The target is methylated-DNA--[protein]-cysteine S-methyltransferase, a protein that repairs alkylated DNA. The site spans helices and neighbouring loops, mixing hydrophobic side chains with lysines and arginines.

Target sequence: MNNKYKNLKKRSNKQNSKVIGLISRFLNGEEIKFDLNILDFQNCSKFQKRVLIVESMIPRGKVNTYKLLAQNIGSPNASRAVGNALAKNPFPIIIPCHRVIKSNFQIGNYQGGSVMKRKLLESEGVQFKENDMVDPKHLWA

The binder is a nanobody, starting from: QVQLVESGGGLVQAGGSLRLSCAASGSISSINSMGWYRQAPGKQRELVAAILSGGDTFYADSVKGRFTLSRDNAKNTVYLQMNSLKPEDTAVYYCNVNQRREYWGQGTQVTVSS

A model of the two together, with the target as the first chain:
Amino acid sequence: MNNKYKNLKKRSNKQNSKVIGLISRFLNGEEIKFDLNILDFQNCSKFQKRVLIVESMIPRGKVNTYKLLAQNIGSPNASRAVGNALAKNPFPIIIPCHRVIKSNFQIGNYQGGSVMKRKLLESEGVQFKENDMVDPKHLWA
Amino acid sequence: QVQLVESGGGLVQAGGSLRLSCAASGSISSINSMGWYRQAPGKQRELVAAILSGGDTFYADSVKGRFTLSRDNAKNTVYLQMNSLKPEDTAVYYCNVNQRREYWGQGTQVTVSS
């Protein structure tokens, strides 16, 4: 298993193989629904947990911004801290942090790189304008 | 398809309480999260409270300590107990369910008078 998933709840090897298989299918473009009861937030700060929970609610095919997410968690001046929390997301793909972009609709950074972030968004039906700008019609409040 | 039925809104004096409910029906297996958003006139929709399938919860800072989200899994229903209501809580409250895709209720009006 990728070391990025060391924070999943303890489970049998069969259950871990199922999760890895679902991640692989997701990365191949398949619409996958992950069971969020497998997540263990024990090593997340209170702030990071709040960010990850709210971010997990962004639907496939939609995006939010670091600024709007900060507003939704009640910390409207914390856009950079939100970005840092997402950059350290221990559950990439399962919690789809690729769906959070800059307020100017540029995609920004991602743990797997900006090329991967764009590919993930495109596989979800997100359309881009010039200069890696996400089409604002995909904004989710 | 998932259908959502919201209830429990209304007019209440500041300091009072209301309990919202949202019942989900239809193809309801494997719900990822359930929660409540609210939108006041002329304002952006904001997340009020949510519960993930694993039991983890979120509350907006503006409602923390006053609102309590609970879930009855047998009825696929979430409740939002709203205590110590303030005029700034006045909004249309929308139930949201995330499963394979997102589903929204029709909204229920909550009005808190001073």

Each chain is numbered sequentially, without an antibody scheme. Every structure and effect on binding described here comes from computation, not experiment.

Consider arginine in place of binder Phe58 and methionine in place of Asn98, which are predicted to weaken binding greatly. In the starting design, Phe58 of CDR2 rests on target Arg50, Val54 and Ile73, and Asn98 of CDR3 hydrogen-bonds to the backbone of target Met57. The mutant has no reliable pose. A charge may suit the greasy patch poorly, and methionine cannot replace that hydrogen bond.

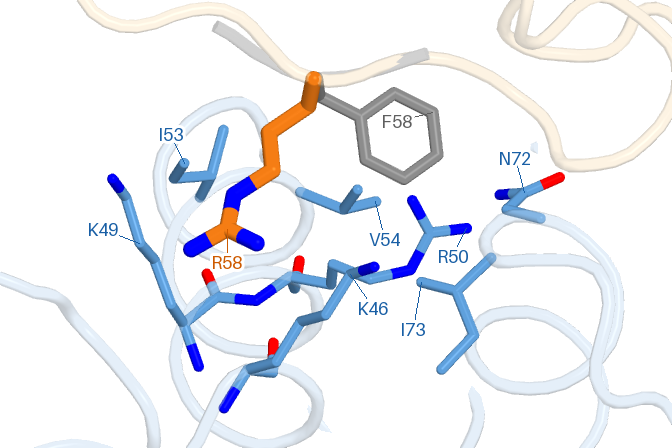
Arginine (orange) in place of Phe58 (gray), overlaid on the earlier pose, with target residues including Arg50, Val54 and Ile73 in blue. In every panel, a dashed line is a polar contact in that particular model; some don't hold up in repeat predictions, and the text doesn't count them.

Predicted binding with asparagine in place of Leu52, aspartate in place of Gly54 and tyrosine in place of Phe58: much reduced. Leu52 normally covers target Ile53, while Gly54 only grazes the target. This mutant cannot be placed confidently, perhaps because CDR2 becomes too polar.

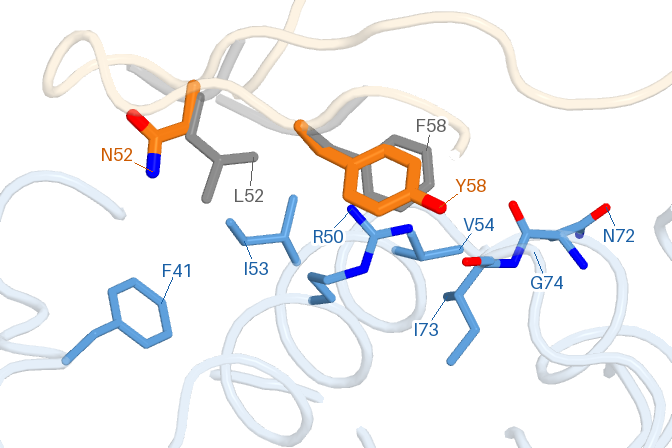
Tyrosine in place of Phe58 and asparagine in place of Leu52, overlaid near target Ile53, Val54 and Ile73.

For predicted binding, glycine in place of Ser33, asparagine in place of Asp56 and tyrosine in place of Arg100 are highly beneficial. Asn56 stays against target Phe41 and Lys49, exchanging a salt bridge to the lysine for a hydrogen bond. Tyr100 trades a salt bridge with target Glu31 for packing against Glu31 and Lys33, and Gly33 makes no lasting contact. Packing may be worth more here than charge pairing, though no mutation is isolated. This mutant becomes the incumbent, the design on which further mutations are made and judged.

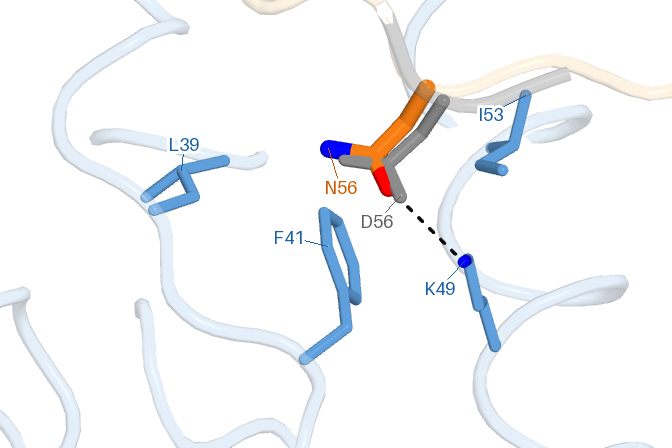
Asparagine in place of Asp56, beside target Phe41 and Lys49.

Consider alanine in place of Ser30, tryptophan in place of Asn96 and proline in place of Tyr100, which sharply worsen modelled binding. Position 96 shifts from target Trp140 to Met57. Ala30 and Pro100 gain backbone hydrogen bonds, but binder Leu47 loses its bond to target Asn72 and Phe58 leaves target Ile53, suggesting a disturbed fit.

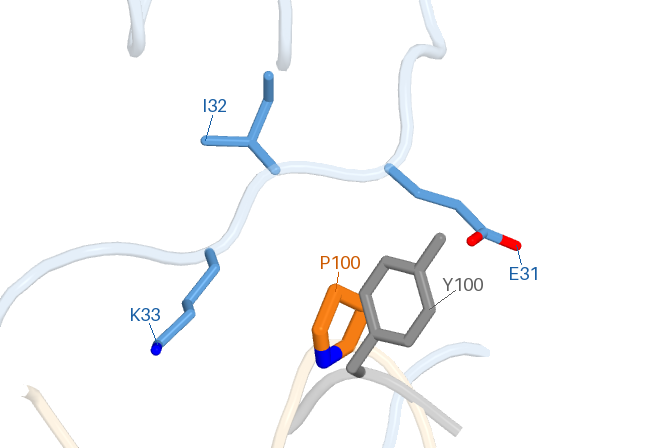
Proline in place of Tyr100, beside target Glu31 and Lys33.

Expected binding with threonine in place of Ser30, phenylalanine in place of Leu52 and aspartate in place of Asn98: far weaker. No dependable pose emerges. Phenylalanine may crowd the space by target Leu36 and Ile53, and aspartate cannot donate the hydrogen bond Asn98 now makes to the backbone of target Ser56.

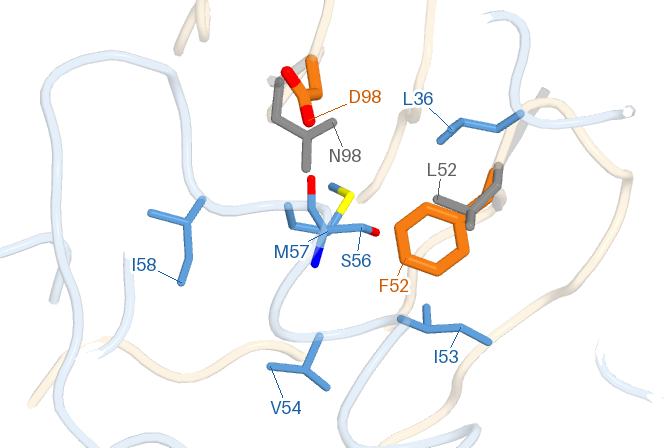
Phenylalanine in place of Leu52 and aspartate in place of Asn98, overlaid near target Leu36, Ile53 and Ser56.

For computed binding, arginine in place of Ala50, leucine in place of Phe58 and glutamate in place of Tyr100 are very harmful. The pose is uncertain. Ala50 sits against target Met57, where arginine probably lacks room, and two aromatic packing surfaces disappear as well.

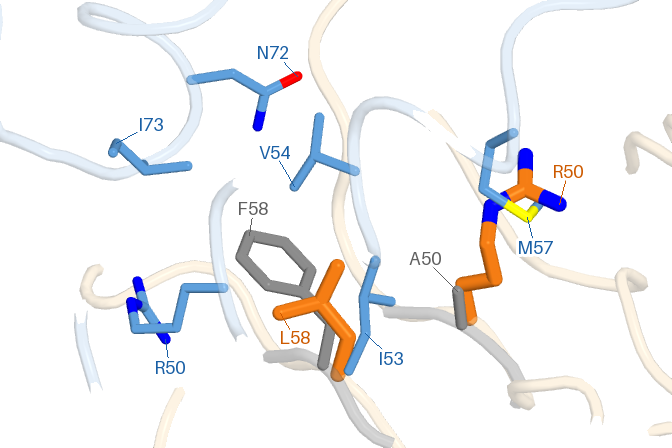
Leucine in place of Phe58 and arginine in place of Ala50, overlaid near target Val54, Met57 and Ile73.

Consider isoleucine in place of Ser30 and asparagine in place of Leu52, which greatly lower predicted binding. Position 30 still touches target Lys33. Asn52 hydrogen-bonds to target Ser56 but gives up Ile53, so the polar contact seems a poor exchange for hydrophobic cover.

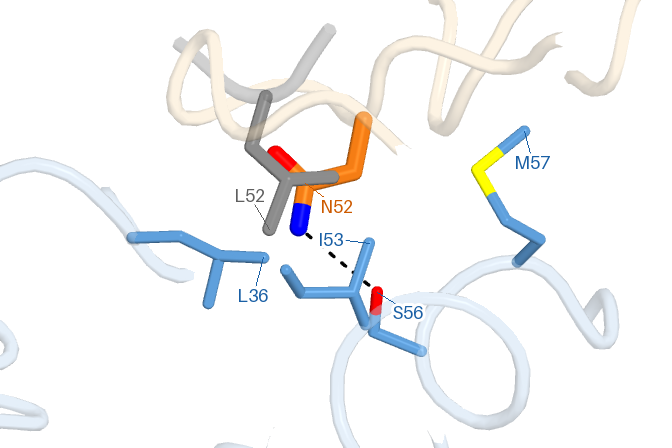
Asparagine in place of Leu52, among target Leu36, Ile53 and Ser56.

Modelled binding with tryptophan in place of Tyr100 and aspartate in place of Glu102: improved. Trp100 keeps target Lys33 and lets go of Glu31; its broad ring may suit the lysine's hydrocarbon stem. The shorter Asp102 lies against target Pro59 and Lys62, giving up a salt bridge to Lys62 and contact with Trp140. Either mutation could be responsible, and both pass into the new incumbent.

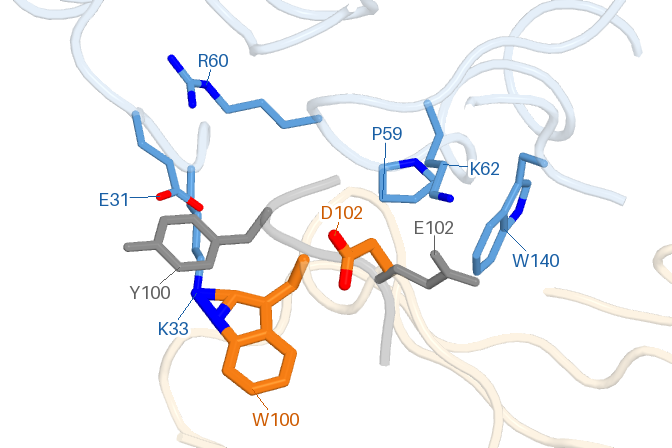
Tryptophan in place of Tyr100 and aspartate in place of Glu102, with target Lys33, Pro59 and Lys62.

For expected binding, aspartate in place of Asn32, arginine in place of Leu52 and asparagine in place of Tyr103 are strongly detrimental. In CDR1, Asp32 loses the amide's hydrogen bonds to the target backbone at Phe34 and Leu36. Arg52 bonds to target Ser56 and abandons Ile53, as asparagine does. Tyr103 has little contact to lose, making the other two mutations likelier causes.

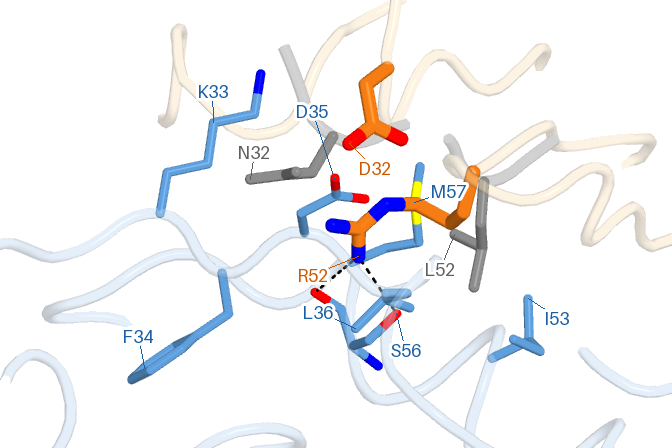
Arginine in place of Leu52 and aspartate in place of Asn32, with target Phe34, Leu36, Ile53 and Ser56.

Consider valine in place of Asn96 and leucine in place of Asn98, which are computed to weaken binding severely. The asparagines touch target Trp140 and Met57, respectively. Hydrophobic replacements look compatible with those partners, yet no trustworthy pose results, and the contacts do not explain why.

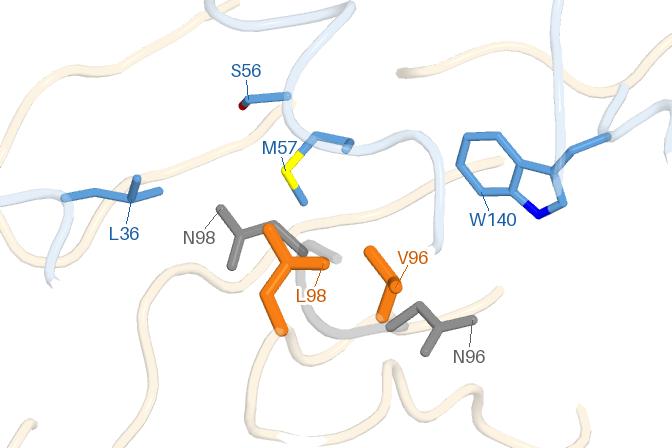
Valine in place of Asn96 and leucine in place of Asn98, overlaid near target Met57 and Trp140.

Predicted binding with glutamine in place of Asn98, leucine in place of Trp100 and glutamate in place of Asp102: greatly reduced. Gln98 retains target Met57, but Leu100 scarcely reaches Lys33 and Glu102 loses Lys62. Thinner CDR3 packing is a plausible cause.

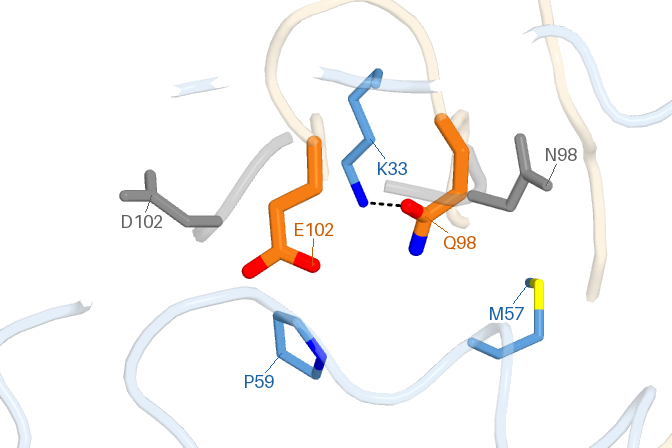
Glutamate in place of Asp102 and glutamine in place of Asn98, near target Met57 and Pro59, with the old binder overlaid on the new pose.

For modelled binding, threonine in place of Gly54 and serine in place of Gln99 are very damaging. Gln99 hydrogen-bonds to the backbone of target Ser56 and leans on Pro96, and serine appears too short for either. Thr54 gains contact with target Leu36, while its binder neighbour Ser53 loses a bond to the backbone of target Asn37.

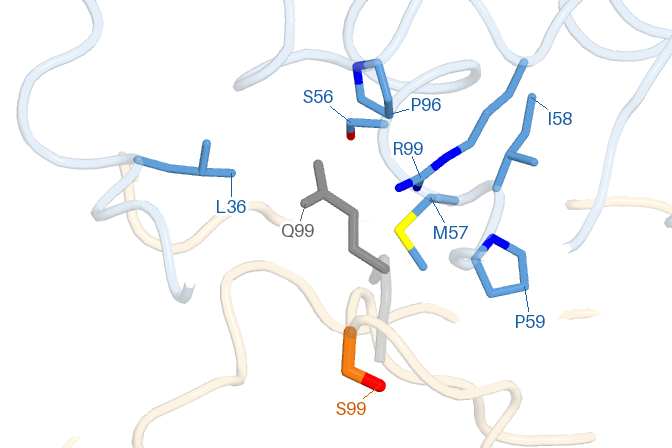
Serine in place of Gln99, near target Ser56, Pro59 and Pro96.

Consider leucine in place of both Gln99 and Asp102, which makes expected binding much worse. The mutant finds no convincing pose. Leucine cannot reproduce the glutamine's hydrogen bond, and it may suit target Lys62 less well than an acid does.

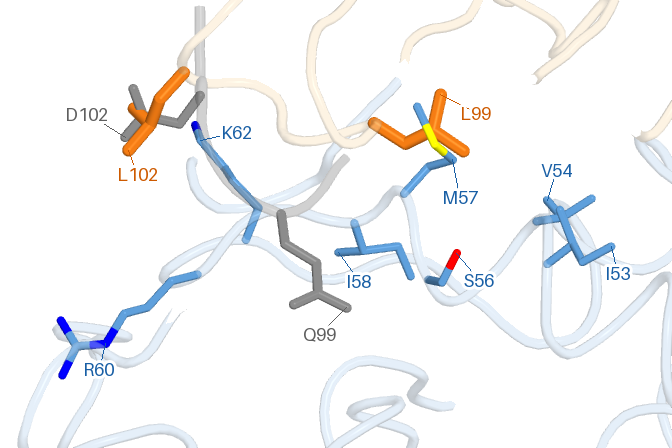
Leucines in place of Gln99 and Asp102, overlaid near target Ser56, Arg60 and Lys62.

Computed binding with methionine in place of Phe58, asparagine in place of Asp102 and tryptophan in place of Tyr103: far lower. The new contacts are unresolved. Flexible methionine may be a poor substitute for a ring spanning target Arg50, Ile53, Val54 and Ile73, though the other mutations could contribute.

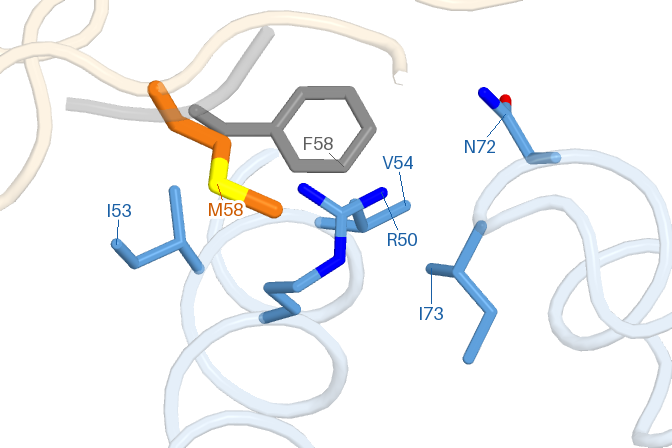
Methionine in place of Phe58, overlaid near target Arg50, Ile53, Val54 and Ile73.

For predicted binding, tyrosine in place of Asn32, lysine in place of Tyr59 and glutamate in place of Asp102 are harmful. The nanobody docks differently: Tyr32 moves to target Arg50 and Ile53, Glu102 pairs with target Lys33, and position 59 loses its backbone hydrogen bond to Arg50. The rearrangement obscures each mutation's part.

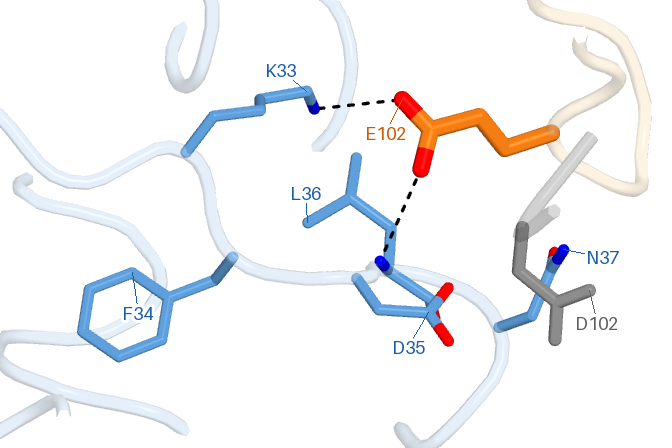
Glutamate in place of Asp102, near target Lys33, Asp35 and Leu36, with the old binder overlaid on the new pose.

Consider asparagine in place of Met34 and serine in place of Phe58, which steeply reduce modelled binding. Position 34 only brushes target Met57 either way. Ser58 keeps target Ile53 but loses Arg50, Val54 and Ile73, pointing to the missing ring, although replacing the usually buried Met34 could also unsettle the nanobody.

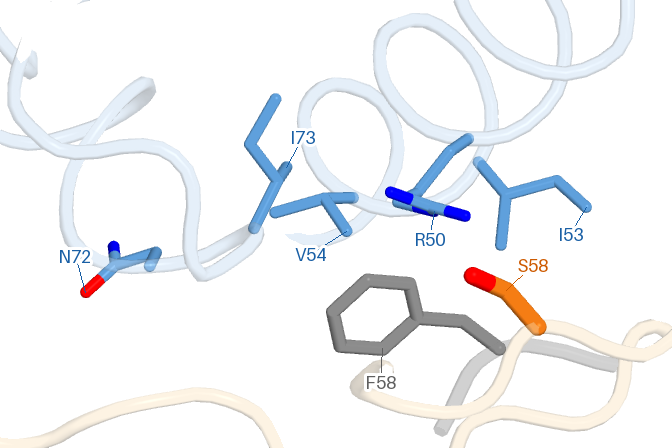
Serine in place of Phe58, beside target Arg50, Ile53, Val54 and Ile73.

The best design overall carries Gly33, Asn56, Trp100 and Asp102, and is predicted to bind far better than the start: QVQLVESGGGLVQAGGSLRLSCAASGSISSINGMGWYRQAPGKQRELVAAILSGGNTFYADSVKGRFTLSRDNAKNTVYLQMNSLKPEDTAVYYCNVNQWRDYWGQGTQVTVSS

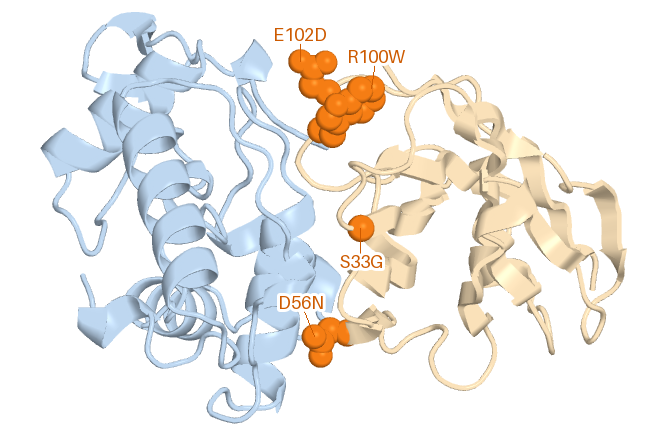
The final complex, with the target pale blue, the binder pale orange and side chains that differ from the start as orange spheres.

The predictions favor a hydrophobic centre in CDR2: Phe58 over target Arg50, Ile53, Val54 and Ile73, and Leu52 against target Leu36 and Ile53. From the framework, Tyr37 meets target Met57 and Asp61 pairs with target Arg50, although neither is varied here. Around that centre, the favored binder side chains are amides: Asn32 and Gln99 bond to the target backbone, Asn56 bonds to target Lys49, and Asn96 and Asn98 touch target Trp140 and Met57. CDR3 does best with a large aromatic at 100 against target Lys33, together with a short acid at 102 beside target Pro59 and Lys62.

The predictions argue against replacing Phe58, putting polar or bulkier residues at 52, and making the CDR3 amides hydrophobic. Because every mutant combines mutations, each of these preferences remains an inference.